The starting design is a 73-residue minibinder that lays its first strand alongside a strand of a bacterial thioesterase and rests its first helix on the neighbouring surface. Every structure here is computed, and every binding outcome is a prediction from the modelled interface, not a measurement.

Target sequence: MPRLRSDAPSCFLLSLSVRDYELDRFGVVNNAVYQNYLEHTRHAFLESRGVSLTDLHEQGFSPVVSRAEIEYRAPLKSGDAFDVTLTVEALTRIRFVFFQEIIRDVDRQIVTRARITGTVIDALGKPKLPEVFDQLRNSTLLSETS

Starting binder: DVYRSFYKIKRVLRENGLDKEVEIFFEDGVLKVTVVTDSGIIRFELVLDGDKYSKLRAEDEELAEILRKALGL

Co-folded model of the target and the binder:
């Protein structure tokens, strides 16, 4: 069955601002918080694509991250607004790679780059991708069995 | 550059006090925008081809007029 392909990649963006409680003692966002921004954006993306995280949990499925590669390039400070971007590509039949950047609004500088590899596991702990993820698998990228 | 187009939309929203939380999704030439406001959620769509916007569909007519003016529709 032929897959519908797009020549222009799908992409997602979430605009956020730094909250005061996210700052460390030096007035900059704690490194761990950047992962929270990235994760929140992935969750918002999945919900926007009709993937209900609540329904997945009730069905015994757990989305999991197996690898996170994060480059911290510049700080975020009190009051900074920023965009978290997201594109997604199928890596294998059961694994997705999310490419995410955090871009500071005031100067449009990329403050964080991330490559996040994930999958879904079922109630038995085995990798299984529910049908609701089919639209994410319609990428034209070559897949490798892992 | 599709991210430049996102910036234009975000700037329009900011100028109108609608930039608290903005989700933008681009797929198959369509931008789908969701704005979270204190009073609820506002959604609109438009077609993006290169740098050109067209075919705005918006739930809120007042926002639709603002967007048409700002984006040259």
């Amino acid at each position: 069955m032929p897959r519908l392909r797009s020549d222009a990649p799908s992409c997602f963006l979430l605009s956020l601002s730094v909250r005061d409680y996210e700052l460390d003692r030096f007035g900059v966002v704690n490194n761990a918080v950047y992962q929270n921004y990235l994760e929140h954006t992935r969750h918002a993306f999945l919900e926007s694509r009709g993937v209900s995280l609540t329904d997945l949990h009730e069905q015994g499925f757990s989305p999991v991250v197996s690898r996170a590669e994060i480059e911290y390039r510049a700080p975020l400070k009190s009051g900074d607004a920023f965009d978290v971007t997201l594109t997604v590509e199928a890596l294998t039949r059961i694994r997705f790679v999310f490419f995410q950047e955090i871009i500071r609004d005031v100067d449009r500088q990329i403050v964080t780059r991330a490559r996040i590899t994930g999958t879904v596991i079922d109630a038995l702990g085995k990798p299984k991708l529910p049908e609701v993820f089919d639209q994410l698998r319609n990428s034209t990228l070559l897949s490798e069995t892992s | 550059d599709v991210y430049r187009s996102f910036y234009k939309i975000k700037r329009v929203l900011r100028e109108n006090g609608l930039d608290k939380e903005v989700e933008i999704f681009f797929e198959d030439g369509v931008l789908k925008v969701t704005v979270v406001t204190d009073s609820g959620i506002i959604r609109f769509e438009l077609v993006l081809d290169g740098d050109k916007y067209s075919k705005l569909r918006a739930e809120d007519e007042e926002l639709a007029e603002i967007l048409r003016k700002a984006l040259g529709l």

Binder Val22, Ile24 and Phe26 form backbone hydrogen bonds with target Ser15, Leu13 and Cys11, respectively. Side chains alternate along a strand, so binder Glu21, Glu23, Phe25 and Glu27 share the other face, meeting a surface that includes target Phe12, Leu14, Phe45 and Arg49. On the binder's helix, Tyr3 touches target Thr85, Phe6 covers target Cys11 and Leu13, and Tyr7 meets target Arg108. Binder Lys10 forms salt bridges with target Asp83 and Asp105, and binder Arg14 also pairs with the latter.

Each variant makes swaps in the binder and is compared with the baseline, the best design so far.

## Variant 1: E21K and V22A

With E21K and V22A in the first strand, predicted affinity decreases. In the baseline, binder Glu21 lies against target Leu14 and binder Val22 pairs with target Ser15, but the variant cannot be placed reliably. Reversing a charge may be costly, and alanine favors strands less than valine does, so either swap could be responsible. Neither is kept.

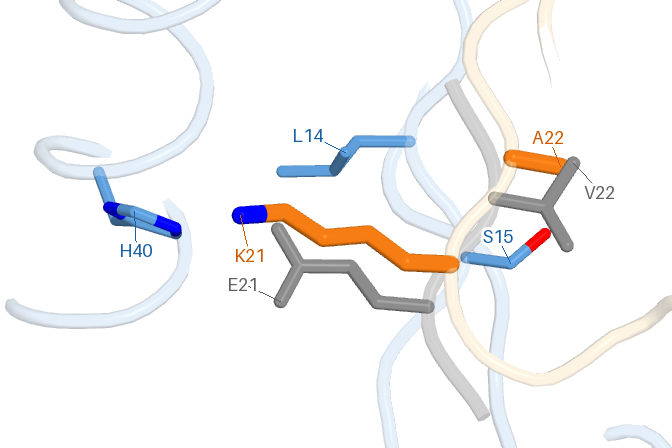
V22A and E21K near target Leu14, Ser15 and His40, with old side chains in gray, new ones in orange and target residues in blue. In every panel, a dashed line is a polar contact in that particular model; the text goes by what most predictions agree on, which may be fewer bonds.

## Variant 2: Y3D and F26W

Y3D in the helix and F26W in the strand leave predicted binding essentially unchanged. Binder Asp3 gives up the tyrosine's contact with target Thr85. The larger Trp26 keeps the backbone bond to target Cys11 and reaches target Leu4, Arg5 and Ser6 instead of Ala8. Gains and losses may cancel, and the baseline stays.

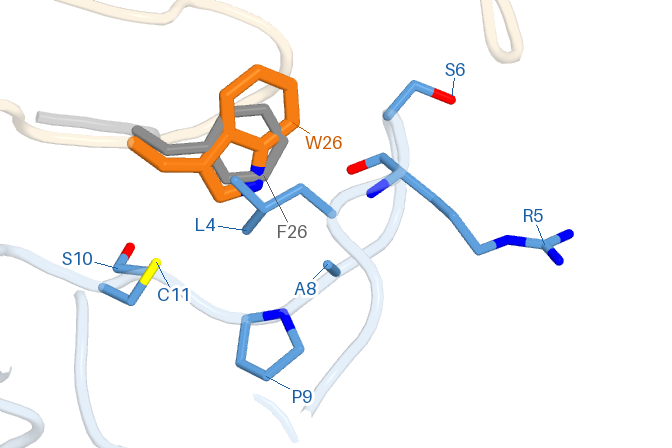
F26W beside target Leu4, Arg5, Ser6, Ala8 and Cys11.

## Variant 3: E23I and F26S

The strand swaps E23I and F26S come out far behind in the prediction. Binder Glu23 normally rests on target Phe12, and binder Phe26 on target Ala8, whereas this variant finds no dependable position. Serine removes a large nonpolar surface, a plausible cost, though the isoleucine may also contribute. Both are dropped.

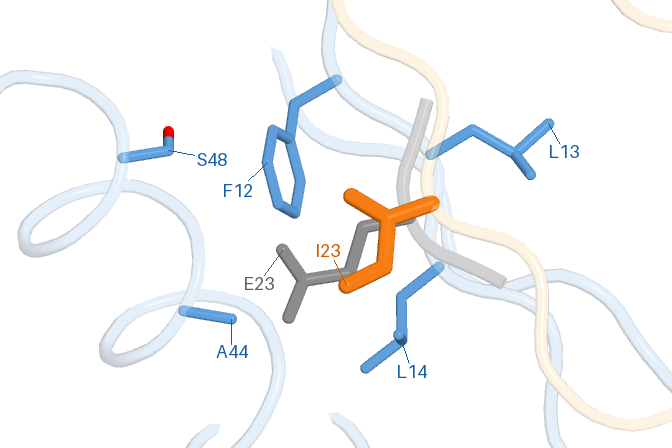
E23I with target Phe12, Leu14, Ala44 and Ser48.

## Variant 4: K10L

On its own, the helix swap K10L is expected to hurt binding. Binder Lys10 hydrogen-bonds to target Ser15 and pairs with target Asp83 and Asp105. Leucine can do neither, and the modelled placement becomes uncertain. Those polar contacts probably outweigh any repulsion between the lysine and nearby target Arg108. Lysine stays.

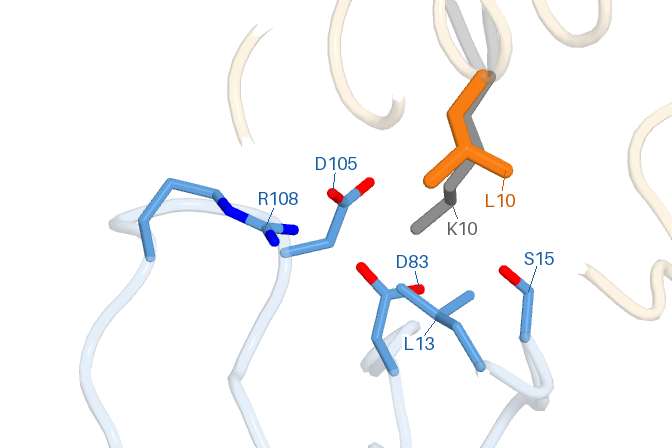
K10L laid onto the baseline's pose, near target Ser15, Asp83, Asp105 and Arg108.

## Variant 5: F25L and L73I

When F25L is combined with L73I, predicted affinity increases. Binder Leu25 retains the phenylalanine's contacts with target Phe12, Phe45 and Arg49, loses target Ser10 and Cys11, and adds target Ser48. A smaller, branched side chain may fit better where the target's strand and helix meet. Binder position 73, at the chain's end, has no lasting target contact before or after, but the swaps are not tested separately. Both enter the baseline.

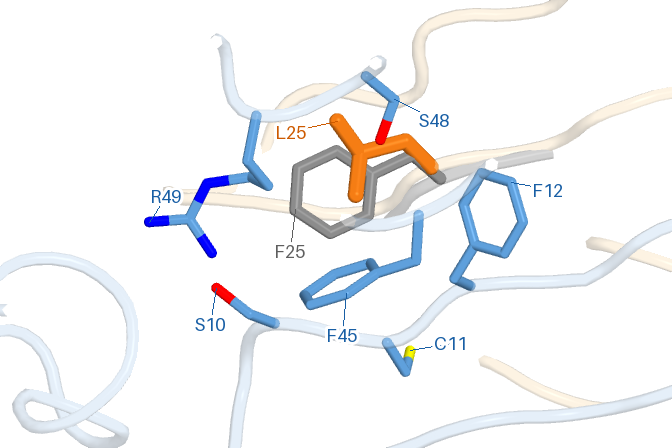
F25L among target Phe12, Phe45, Ser48 and Arg49.

## Variant 6: V22P and F26V

The variant carrying V22P and F26V is predicted to bind much more weakly. These binder positions normally pair with the backbone of target Ser15 and Cys11, and no convincing arrangement survives the swaps. Proline lacks an amide hydrogen and tends to distort strands, while valine offers less surface than phenylalanine. Either could loosen the pairing, and the baseline stands.

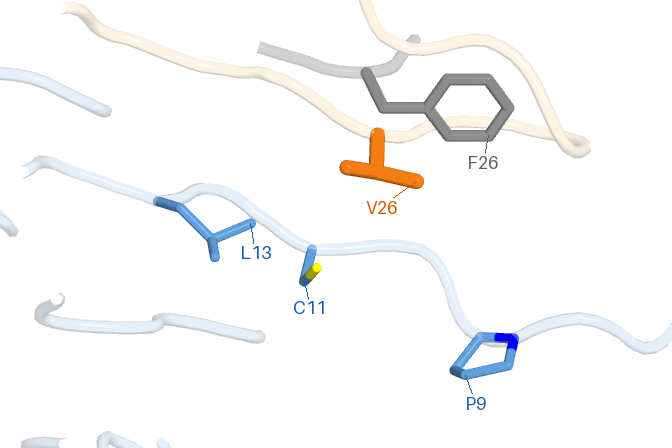
F26V next to target Pro9, Cys11 and Leu13.

## Variant 7: V22Q and I24M

V22Q and I24M together come out about level in the prediction. Binder Gln22 and Met24 preserve the backbone bonds to target Ser15 and Leu13. This suggests some freedom in these side chains, provided the strand can still pair. The swaps are not carried forward.

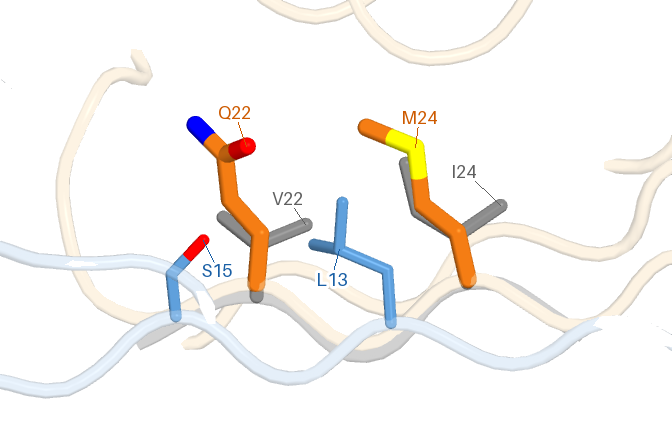
I24M and V22Q beside target Leu13 and Ser15.

## Variant 8: Y7L and E23V

Predicted binding is reduced by Y7L with E23V. On the helix, binder Leu7 still touches target Arg108 but cannot make the tyrosine's hydrogen bond. On the strand, the shorter Val23 keeps target Phe12 but no longer reaches target Leu14. Either loss could explain the decline, and neither swap is retained.

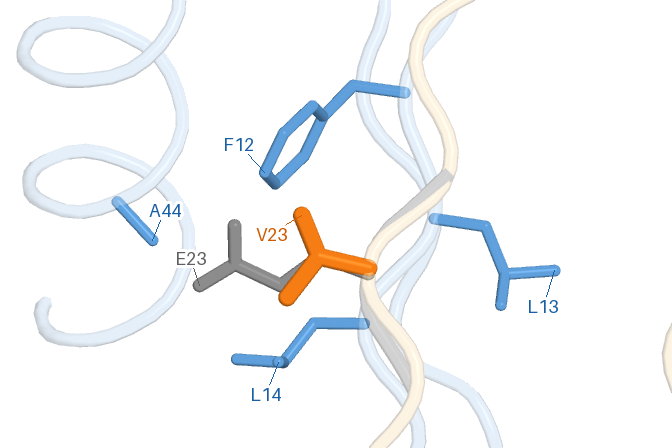
E23V with target Phe12, Leu13, Leu14 and Ala44.

## Variant 9: K10H and K20S

Making both K10H and K20S puts the design behind in the prediction. Binder His10 keeps a hydrogen bond to target Ser15 but loses the packing and salt bridge with target Asp83. Binder position 20, in a loop, only grazes target Ser15 either way. Histidine is shorter than lysine and mostly neutral, so, as with K10L, the missing charge is a likely cause. Both lysines remain.

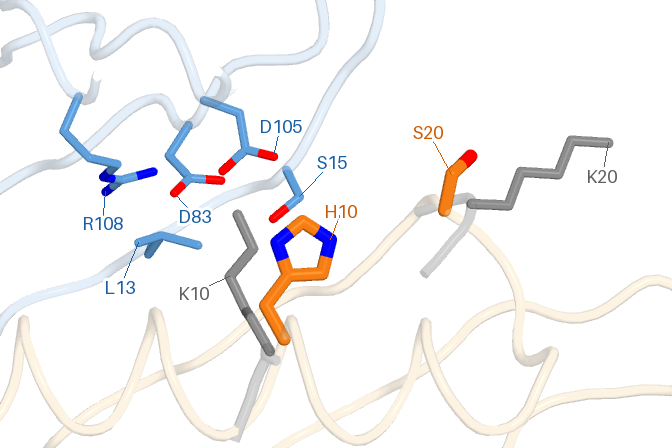
K10H and K20S with target Ser15, Asp83, Asp105 and Arg108.

## Variant 10: F6E and L25F

Predicted affinity decreases sharply with F6E and L25F. Binder Phe6 normally covers target Cys11 and Leu13, and binder Leu25 sits by target Phe12 and Phe45, but this variant has no well-defined placement. The starting design docks with phenylalanine at 25, so the charged glutamate facing a nonpolar patch is the stronger suspect, although the reversion may add to the loss. Both are discarded.

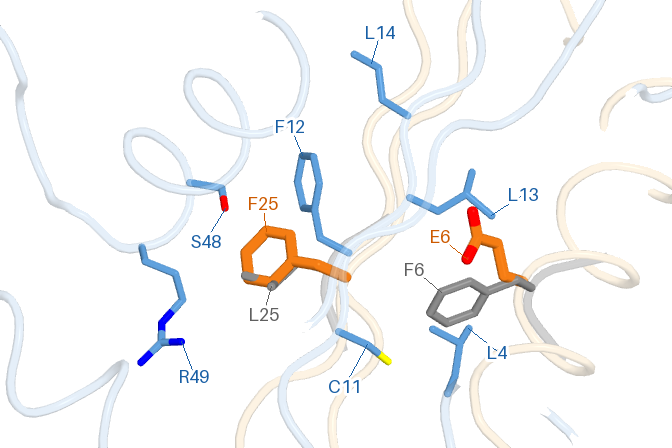
L25F and F6E laid onto the baseline's pose, near target Cys11, Phe12, Leu13 and Arg49.

## Variant 11: E27D

The single swap E27D is expected to help binding. Binder Asp27, at the end of the paired stretch, keeps the glutamate's packing and salt bridge with target Arg49 and adds a hydrogen bond to target Ser10. Shortening the side chain by one carbon seems to place the same charge within reach of both partners. Asp27 joins the baseline.

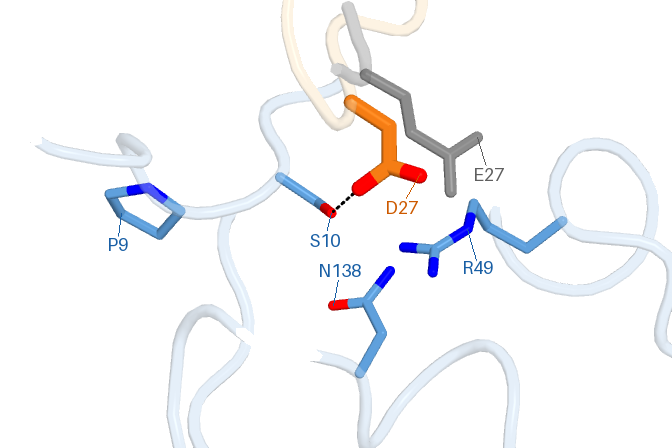
E27D near target Pro9, Ser10 and Arg49.

## Variant 12: F6M and F26Y

With F6M and F26Y, the design is predicted to bind more tightly. Binder Met6 still covers target Cys11 and Leu13, though it loses the baseline's contact with target Phe12. Binder Tyr26 keeps its backbone bond to target Cys11 and now also packs against it. Elsewhere, binder Tyr3 gains a hydrogen bond to the backbone of target Leu86. Flexible methionine may let the helix settle differently, but the credit belongs to the pair, and both are carried forward.

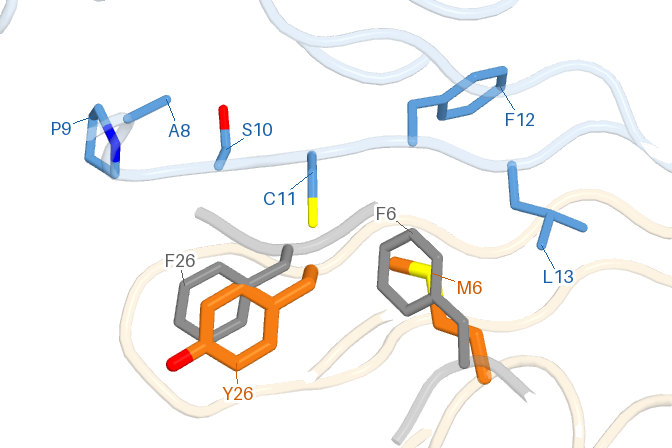
F26Y and F6M along the target segment from Ala8 to Leu13.

## Variant 13: Y53F

After Y53F, predicted binding is about the same. Binder position 53 lies in the fourth strand and makes no persistent target contact with either ring, which is probably why removing the hydroxyl matters little. The baseline keeps its tyrosine.

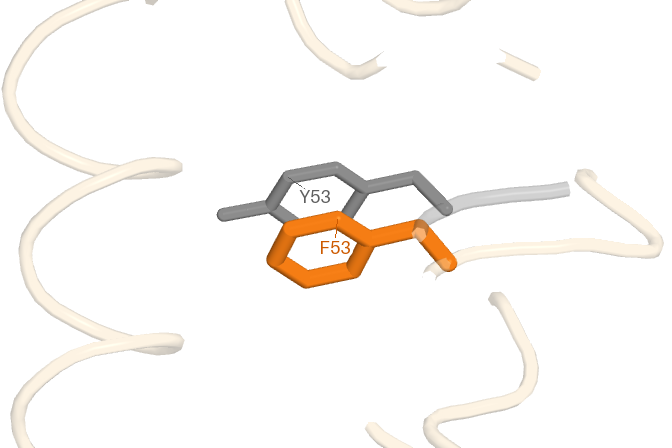
Y53F, with no target residue close enough to be drawn.

## Variant 14: K10Y and E21I

Pairing K10Y with E21I greatly reduces predicted binding. In the baseline, binder Lys10 engages target Ser15, Asp83 and Asp105, while binder Glu21 leans on target Leu16. The variant yields no trustworthy docking. A bulky neutral ring cannot replace the salt bridges, which fits the other swaps at position 10, but the isoleucine's share is unknown. Neither is adopted.

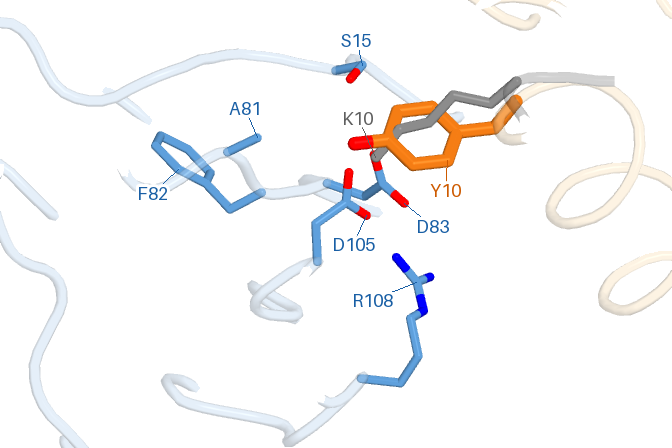
K10Y laid onto the baseline's pose, among target Ser15, Asp83, Asp105 and Arg108.

## Variant 15: V2L and Y3Q

V2L and Y3Q, at the start of the helix, fall far behind in the prediction. Binder Leu2 touches target Cys11 just as valine does. Binder Gln3, however, loses the tyrosine's packing on target Cys11 and Thr85 and its bond to target Leu86, and merely brushes the surface. This points to the lost ring, without isolating it. Y3D may be tolerated in variant 2 because Trp26 compensates, or because Tyr3 does less in that earlier baseline. The current baseline holds.

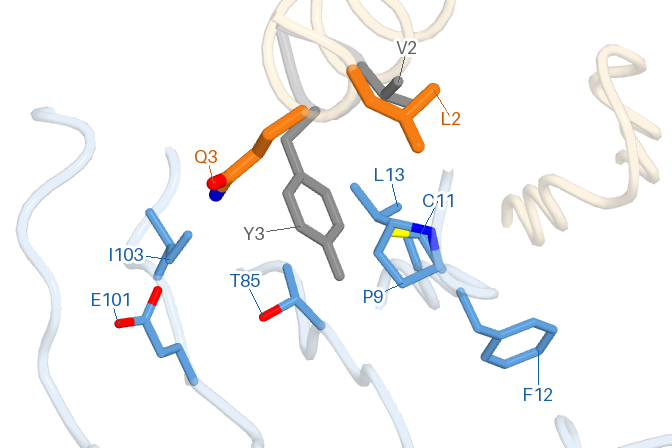
Y3Q and V2L near target Cys11, Thr85, Glu101 and Ile103.

## Variant 16: Y7R and I24W

Y7R with I24W brings a large decrease in predicted affinity. Binder Tyr7 normally lies against target Arg108, and binder Ile24 pairs with target Leu13, but the variant's position is unresolved. The new arginine may repel the target's, and tryptophan may be too bulky where methionine fits. Both swaps are left out.

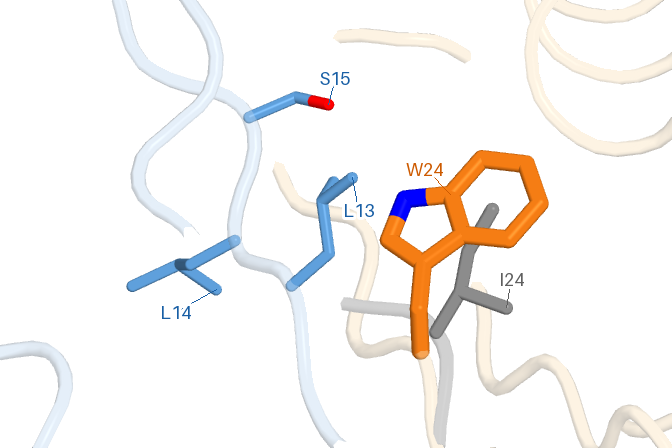
I24W beside target Leu13, Leu14 and Ser15.

## The resulting design

The best design overall is variant 12, which carries F6M, F25L, F26Y, E27D and L73I. It comes out far ahead of the starting design in the prediction, and its interface is modelled with confidence.

Final binder: DVYRSMYKIKRVLRENGLDKEVEILYDDGVLKVTVVTDSGIIRFELVLDGDKYSKLRAEDEELAEILRKALGI

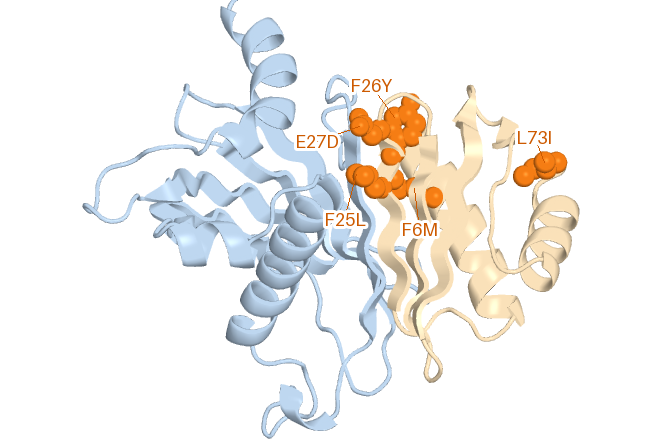
The whole final complex, with the target in pale blue, the binder in pale orange and side chains that differ from the start as orange spheres.

## What this target wants from a binder

The predictions favor a binder strand whose positions 22, 24 and 26 pair with the backbone of target Ser15, Leu13 and Cys11. Glutamine at 22 and methionine at 24 are tolerated, and the leading designs keep an aromatic ring at 26. On the strand's other face, they have leucine at 25 against target Phe12 and Phe45, and glutamate at 23 reaching target Phe12 and Leu14. Aspartate at binder position 27, near target Ser10 and Arg49, is the only gain traced to a single swap, although its contacts are not evident in the final model.

On the binder's helix, the predictions favor lysine at 10 facing target Asp83 and Asp105, supported by binder Arg14. They also favor a nonpolar side chain such as methionine at 6 over target Cys11 and Leu13, and tyrosines at 3 and 7 against target Thr85 and Arg108.

The clearest thing to avoid is replacing binder Lys10. Paired swaps also argue, less directly, against a charge at binder position 6, arginine at 7, proline at 22, valine or isoleucine at 23, tryptophan at 24 and small side chains at 26.